Side-chain swaps in a minibinder against tetratricopeptide repeat domain 32

The binder covers a largely helical surface of tetratricopeptide repeat domain 32 from Otophysi, where aromatic and aliphatic side chains lie among polar and charged ones. Every structure and binding effect described here is a computational prediction, not a measurement.

Target sequence: MEDQKHIVQCKTILNKAHDEFNSNNFKHAEELYTEFINLCTNSSACDAKDLAVAYNNRGQVKYFRVDFYEAMDDYSAAIKANGQFEVPYYNRGLIRYRLGFFQDAESDFKMALDINANFEDARQSLSQTILDREEKNEKRLLMAARRLCFSPTLLCDRTEIT

The starting design is an 80-residue minibinder: MNLLDEEDREELRKFKEKSSGSNEENIKLEIELQLKFRQKFMEAVKKSGSVTPELVESFKRELREYFPPIFLIFFFNFFI

In silico complex, binder last:
Amino acid sequence: MEDQKHIVQCKTILNKAHDEFNSNNFKHAEELYTEFINLCTNSSACDAKDLAVAYNNRGQVKYFRVDFYEAMDDYSAAIKANGQFEVPYYNRGLIRYRLGFFQDAESDFKMALDINANFEDARQSLSQTILDREEKNEKRLLMAARRLCFSPTLLCDRTEIT
Amino acid sequence: MNLLDEEDREELRKFKEKSSGSNEENIKLEIELQLKFRQKFMEAVKKSGSVTPELVESFKRELREYFPPIFLIFFFNFFI
């Protein structure tokens, strides 16, 4: 009886949060997601999948404010709530990529693909991150070679090093 | 078919011509533009009555010239 009323209350708040989020009413969506999360963590009556989605979407609101570290905290909480939810791994990976943490971003994109092998957005993002990491490493090696040699065209032994 | 009008394309061109970078101001402007065009996409979904892969890919294709692909992919991953 009381648990059923609590479950209905939580689901009603969550559905309204989704509506506000989809209408770009982000301040109100964040307030509703936060209310849902608080009710969920004070009770064992909430679905872990719903809790993970609420954390993920609140993280996306924070991303839109450029609150990147706060967004990653929410994505990490979404992962803790449901470790088989690929979306927050992907979203955290995107922030890590944007911040230049390419190895960490690769780990997140790989985990998203381990959970859902058909997550083509994560596959494309992984490929781009590997390319950008390799390009950054090539620039570092070239700059180091220029310090050892007076001419870049005379790179020692002409081997491609990555 | 075309979800972006010429005013939209001109706005995106002006953004692309500005100095690109990782500084906070450029990131904020980028996100504001993505949110504007997310709203246009959601309005198109409302008019069509459904989200289809063709509608998503058409809108992604129109925006690829102006945004890095990895950031554009993130843009459309919400609830679709």

It meets the target through its second helix, its third helix and a C-terminal loop. Each variant is built on, and compared with, the current lead, which is initially the starting design. All swaps are in the binder.

The p.Phe71His variant gains a great deal of predicted affinity. In the binder's loop, Phe71 rests against target Tyr97 and Arg98. Histidine gives up Tyr97 but stays against Arg98 and adds a backbone hydrogen bond to it, while binder Leu35 gains one to target Asn24. The smaller, polar ring may let the loop settle more favorably. This variant becomes the current lead.

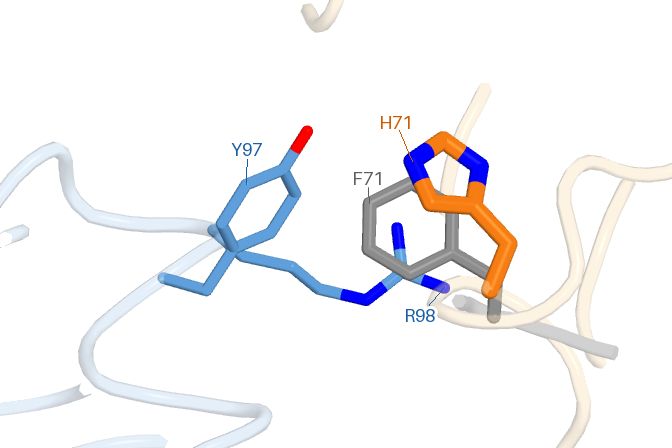
The p.Phe71His swap, with the old side chain in gray, the new one in orange, and target Tyr97 and Arg98 in blue. These views use one predicted model apiece and draw its polar contacts as dashes; the discussion ignores those that don't recur across predictions.

With p.Ile70Thr, modelled binding holds steady. Loop residue Ile70 touches target Tyr97, Phe109, Ser125 and Gln128, and the smaller threonine loses only Phe109. New hydrogen bonds from elsewhere in the binder to target Tyr90, Gln124 and Ser125 may compensate. The swap is not kept.

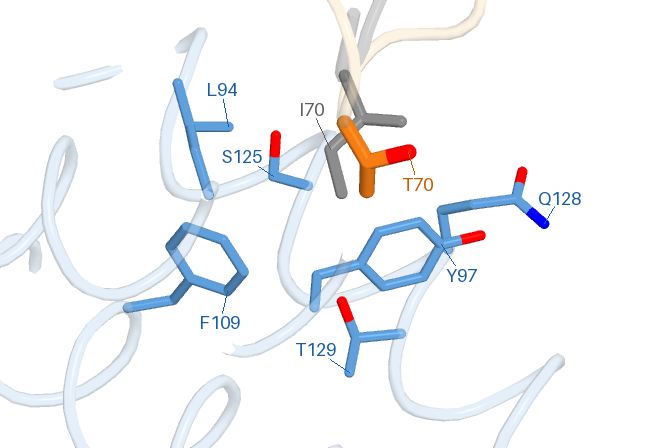
The p.Ile70Thr swap among target Leu94, Tyr97, Phe109, Ser125, Gln128 and Thr129.

For p.Phe79Leu, predicted binding is on par with that of the current lead. Loop residue Phe79 only grazes target Asn22, and leucine finds no lasting contact, so there appears to be little to lose. Phe79 stays.

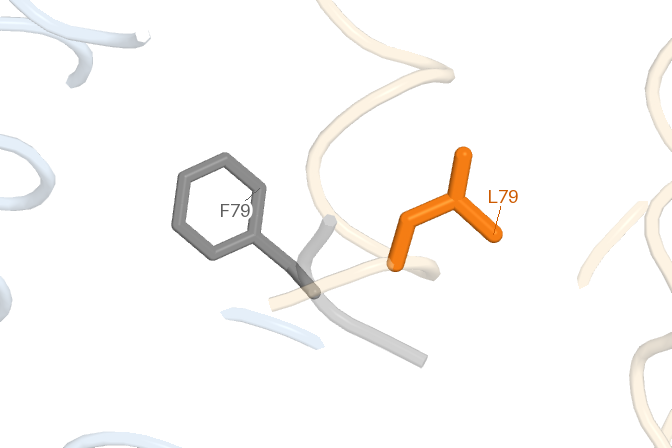
The p.Phe79Leu swap, with the old binder laid onto the new pose and no target residue near enough to draw.

The variant combining p.His71Trp and p.Leu72Met loses much of its predicted affinity. Tryptophan still lies against target Arg98 but lacks the backbone hydrogen bond, and methionine drops the faint contact of Leu72 with target Leu94. The bond from binder Leu35 to target Asn24 also goes. The missing bonds may explain the loss, but neither loop swap is isolated. Both are discarded.

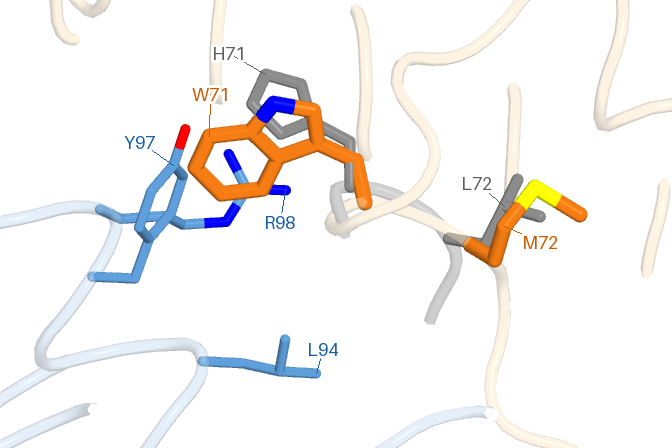
The p.His71Trp and p.Leu72Met swaps beside target Leu94, Tyr97 and Arg98.

With p.Ile31Ala, modelled binding drops sharply. Ile31, in the second helix, sits against target Tyr63 and Phe64, whereas the alanine variant cannot be placed reliably on the target. A methyl group is probably too small to cover these aromatic rings. Ile31 is retained.

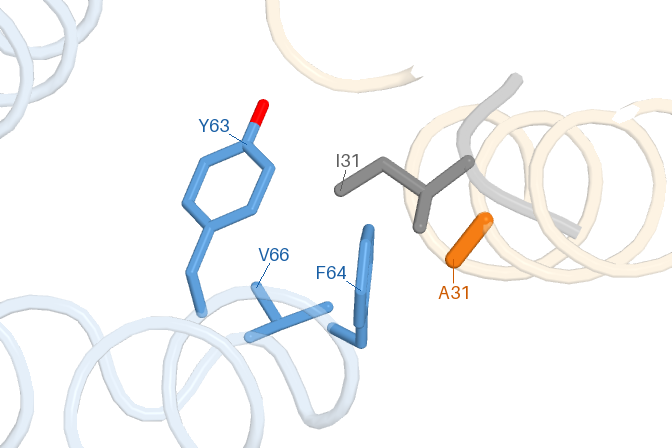
The p.Ile31Ala swap beside target Tyr63, Phe64 and Val66.

For p.Arg38Phe, computed binding roughly matches that of the current lead. Arg38, in the second helix, hydrogen-bonds to target Asn24 and the backbone of target Phe21. Phenylalanine cannot do so and makes no persistent contact. Gains in the binder's loop may offset this, as Phe74 forms a backbone hydrogen bond to target Gln60 and Phe76 meets target Val53 and Phe85. Arg38 stays.

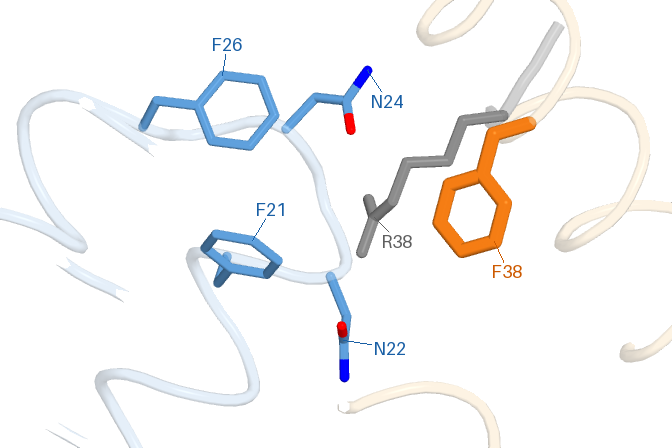
The p.Arg38Phe swap near target Phe21, Asn22, Asn24 and Phe26.

The p.Phe78Leu variant keeps its predicted affinity. Neither side chain engages the target consistently from this loop position, which fits the neutral result. The current lead is unchanged.

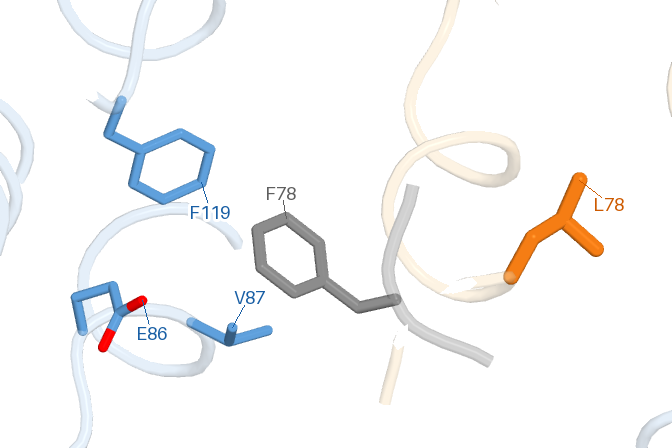
The p.Phe78Leu swap with target Glu86, Val87 and Phe119.

With p.Phe74Tyr and p.Phe76Tyr together, modelled binding rises. Tyr74 preserves the old ring's contacts with target Val87, Tyr90 and Phe119, reaches Asp121 and forms a backbone hydrogen bond to Gln60. Binder position 76, previously unengaged, now lies against target Phe85 and Val87. Binder Asn77 and Ile80 also gain contacts, although Arg38 loses its bond to target Phe21. The loop seems to fit more broadly, but neither swap can be credited alone. Both are carried forward.

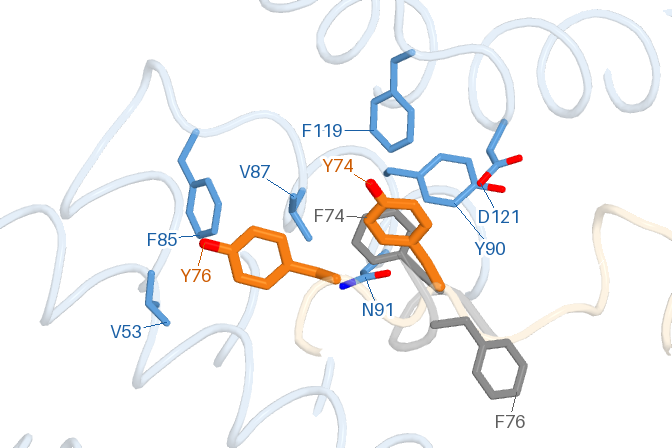
The p.Phe74Tyr and p.Phe76Tyr swaps among target Val53, Phe85, Val87, Tyr90, Asn91, Phe119 and Asp121.

For p.Ile27Val, predicted binding is level with that of the current lead. Ile27, in the second helix, spans target Val66 and Phe68. Valine reaches only Val66, which binder Glu24 no longer touches. A shorter branched, nonpolar side chain apparently suffices, but the swap is not adopted.

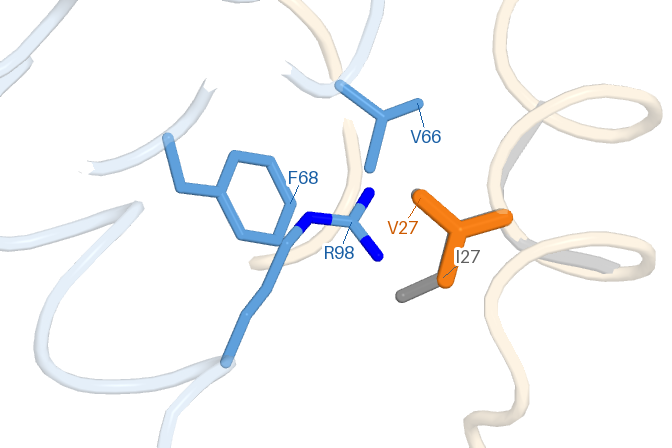
The p.Ile27Val swap beside target Val66, Phe68 and Arg98.

The p.Leu35Ala variant loses predicted affinity. At this second-helix position, alanine retains leucine's backbone hydrogen bond to target Asn24 and its contact with Phe64, but falls short of Phe26. Nearby contacts rearrange, with binder Ile31 replacing Glu24 and Ile27 against target Val66. Poorer coverage of the aromatic patch is a plausible cause, and Leu35 stays.

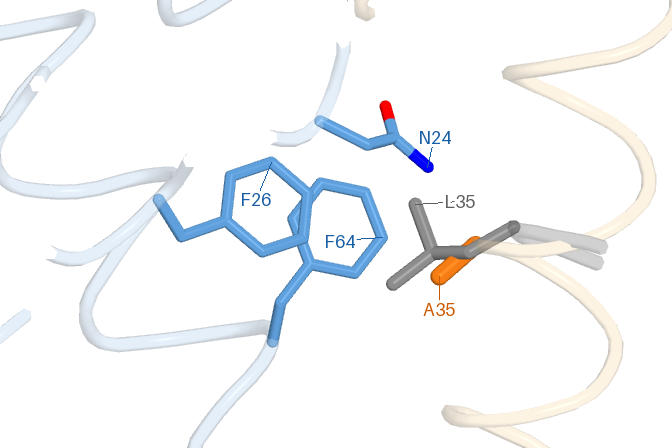
The p.Leu35Ala swap beside target Asn24, Phe26 and Phe64.

With p.Ile27Arg and p.Arg64Asp, modelled binding falls steeply. Beforehand, Ile27 touches target Val66 and Phe68, while Arg64 in the third helix has no stable partner on the target. The variant yields no trustworthy arrangement of the complex. A charge on that nonpolar patch may be unfavorable, but its effect cannot be separated from the charge reversal at position 64. Neither swap is kept.

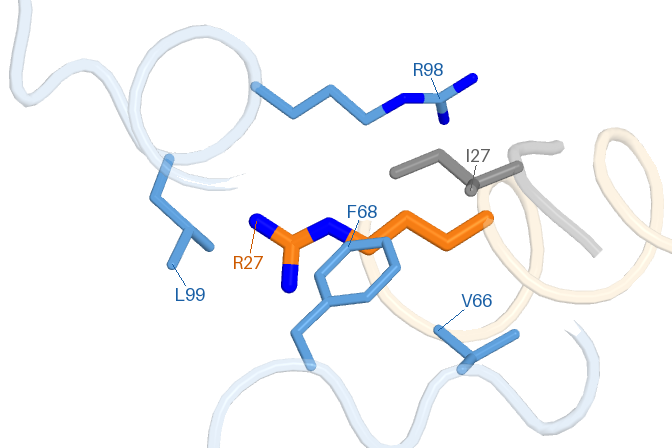
The p.Ile27Arg swap near target Val66, Phe68, Arg98 and Leu99.

For p.Gln39Glu, predicted binding is stronger than that of the current lead. Gln39, in the second helix, rests on target Asn24, which the similarly sized but charged glutamate only brushes. Binder Arg38 trades a hydrogen bond to target Asn22 for one to the Phe21 backbone, and binder Phe78 meets Asn22. Binder Tyr74 leaves target Asp121 and lies against Gln60 instead of bonding to it. These mixed shifts do not clearly explain the gain. Glu39 joins the current lead.

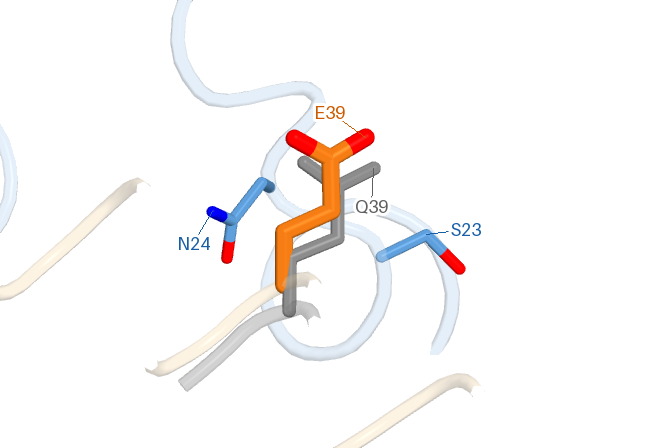
The p.Gln39Glu swap beside target Ser23 and Asn24.

The p.Tyr74Leu variant loses computed affinity. From the loop, Tyr74 covers target Gln60, Val87, Tyr90 and Phe119, whereas leucine touches only Tyr90. A broad, flat ring seems better able to span this site. Tyr74 is retained.

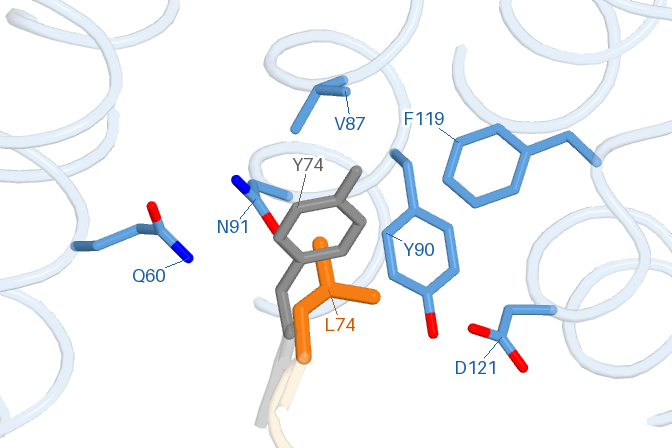
The p.Tyr74Leu swap among target Gln60, Val87, Tyr90, Asn91, Phe119 and Asp121.

With p.Glu24Ala and p.Lys28Val, modelled binding drops by a wide margin. Alanine loses the glancing contact of Glu24 with target Val66, while valine touches Val66 as Lys28 does. Farther away, binder Tyr74 and Phe78 part from target Gln60 and Asn22, respectively. The local contacts do little to explain so large an effect, although removing a possible charge pair and adding a beta-branched residue could unsettle the second helix. Both swaps are discarded.

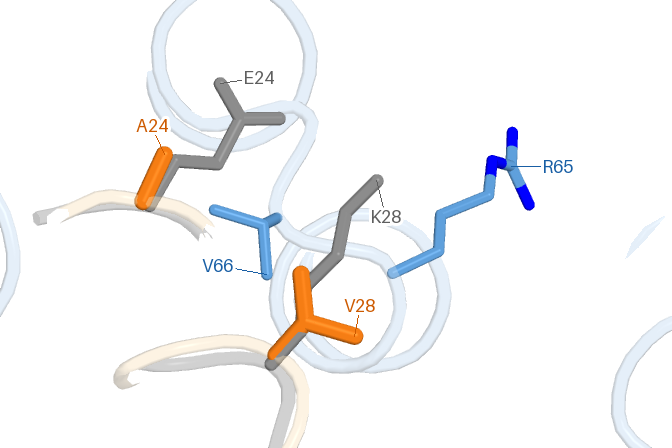
The p.Glu24Ala and p.Lys28Val swaps near target Arg65 and Val66.

For p.Leu35Tyr, predicted binding is far weaker than that of the current lead. Tyrosine touches target Asn24 and Phe26 but loses leucine's contact with Phe64 and its backbone hydrogen bond to Asn24. The bond from binder Arg38 to target Phe21 also disappears. The ring may be too bulky for the helix to seat as before. Leu35 stays.

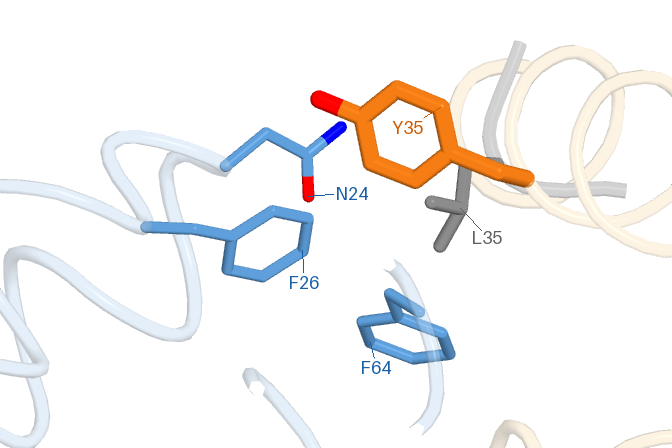
The p.Leu35Tyr swap beside target Asn24, Phe26 and Phe64.

The variant pairing p.Leu35Met with p.His71Tyr loses a great deal of predicted affinity. Methionine still covers target Phe26 and Phe64, and tyrosine touches target Tyr97 as well as Arg98, but the backbone hydrogen bonds to target Asn24 and Arg98 are gone. Packing alone apparently does not replace them, though the share of each swap is unknown. Neither is kept.

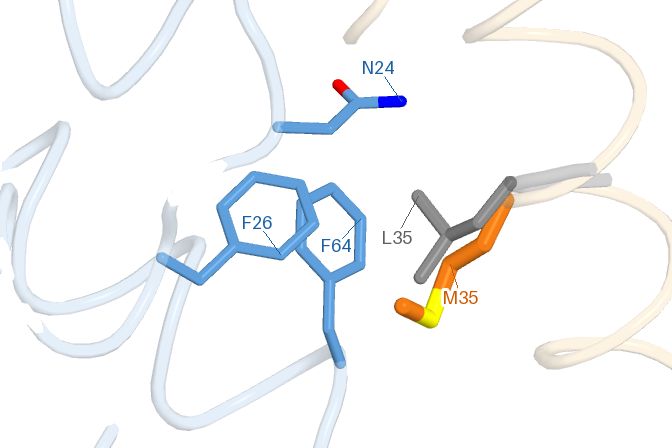
The p.Leu35Met swap beside target Asn24, Phe26 and Phe64.

The best design overall carries p.Gln39Glu, p.Phe71His, p.Phe74Tyr and p.Phe76Tyr. Its interface is modelled with confidence, and it is predicted to bind far better than the starting design.

Final sequence: MNLLDEEDREELRKFKEKSSGSNEENIKLEIELQLKFREKFMEAVKKSGSVTPELVESFKRELREYFPPIHLIYFYNFFI

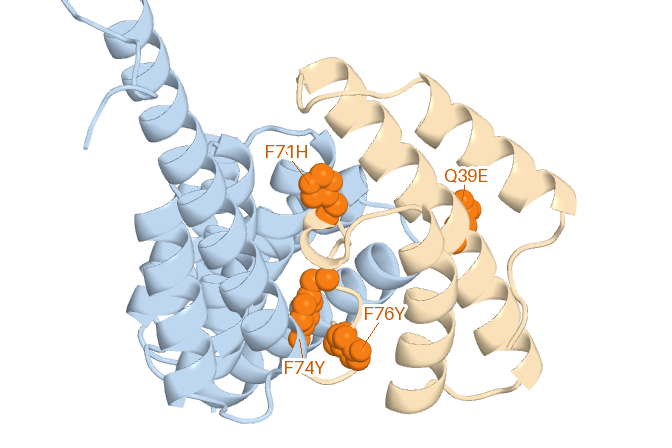
The whole final complex, with the target in pale blue, the binder in pale orange and the side chains that differ from the start as orange spheres.

Against this target, the predictions favor a helix that presents branched, nonpolar side chains to aromatic patches. Binder Ile31 covers target Tyr63 and Phe64, binder Leu35 covers target Phe26 and Phe64, and either isoleucine or valine serves at binder position 27, by target Val66. Glutamate is preferred to glutamine at binder position 39, for unclear reasons. Salt bridges join binder Glu30 to target Arg98 and binder Lys60 to target Asp121, but their contribution is untested.

In the binder's loop, the predictions favor histidine at 71, against target Arg98, and an aromatic ring at 74, over target Val87, Tyr90 and Phe119. Tyrosines at 74 and 76 help as a pair, although Tyr76 holds no steady contact in the final complex. Binder positions 38, 70, 78 and 79 each tolerate the swap tried. The predictions disfavor alanine at 31 or 35, tyrosine at 35 and leucine at 74. Less certainly, because the evidence comes from paired swaps, they also argue against tryptophan or tyrosine at 71, methionine at 35, arginine at 27, and replacing Glu24 and Lys28 with small nonpolar residues.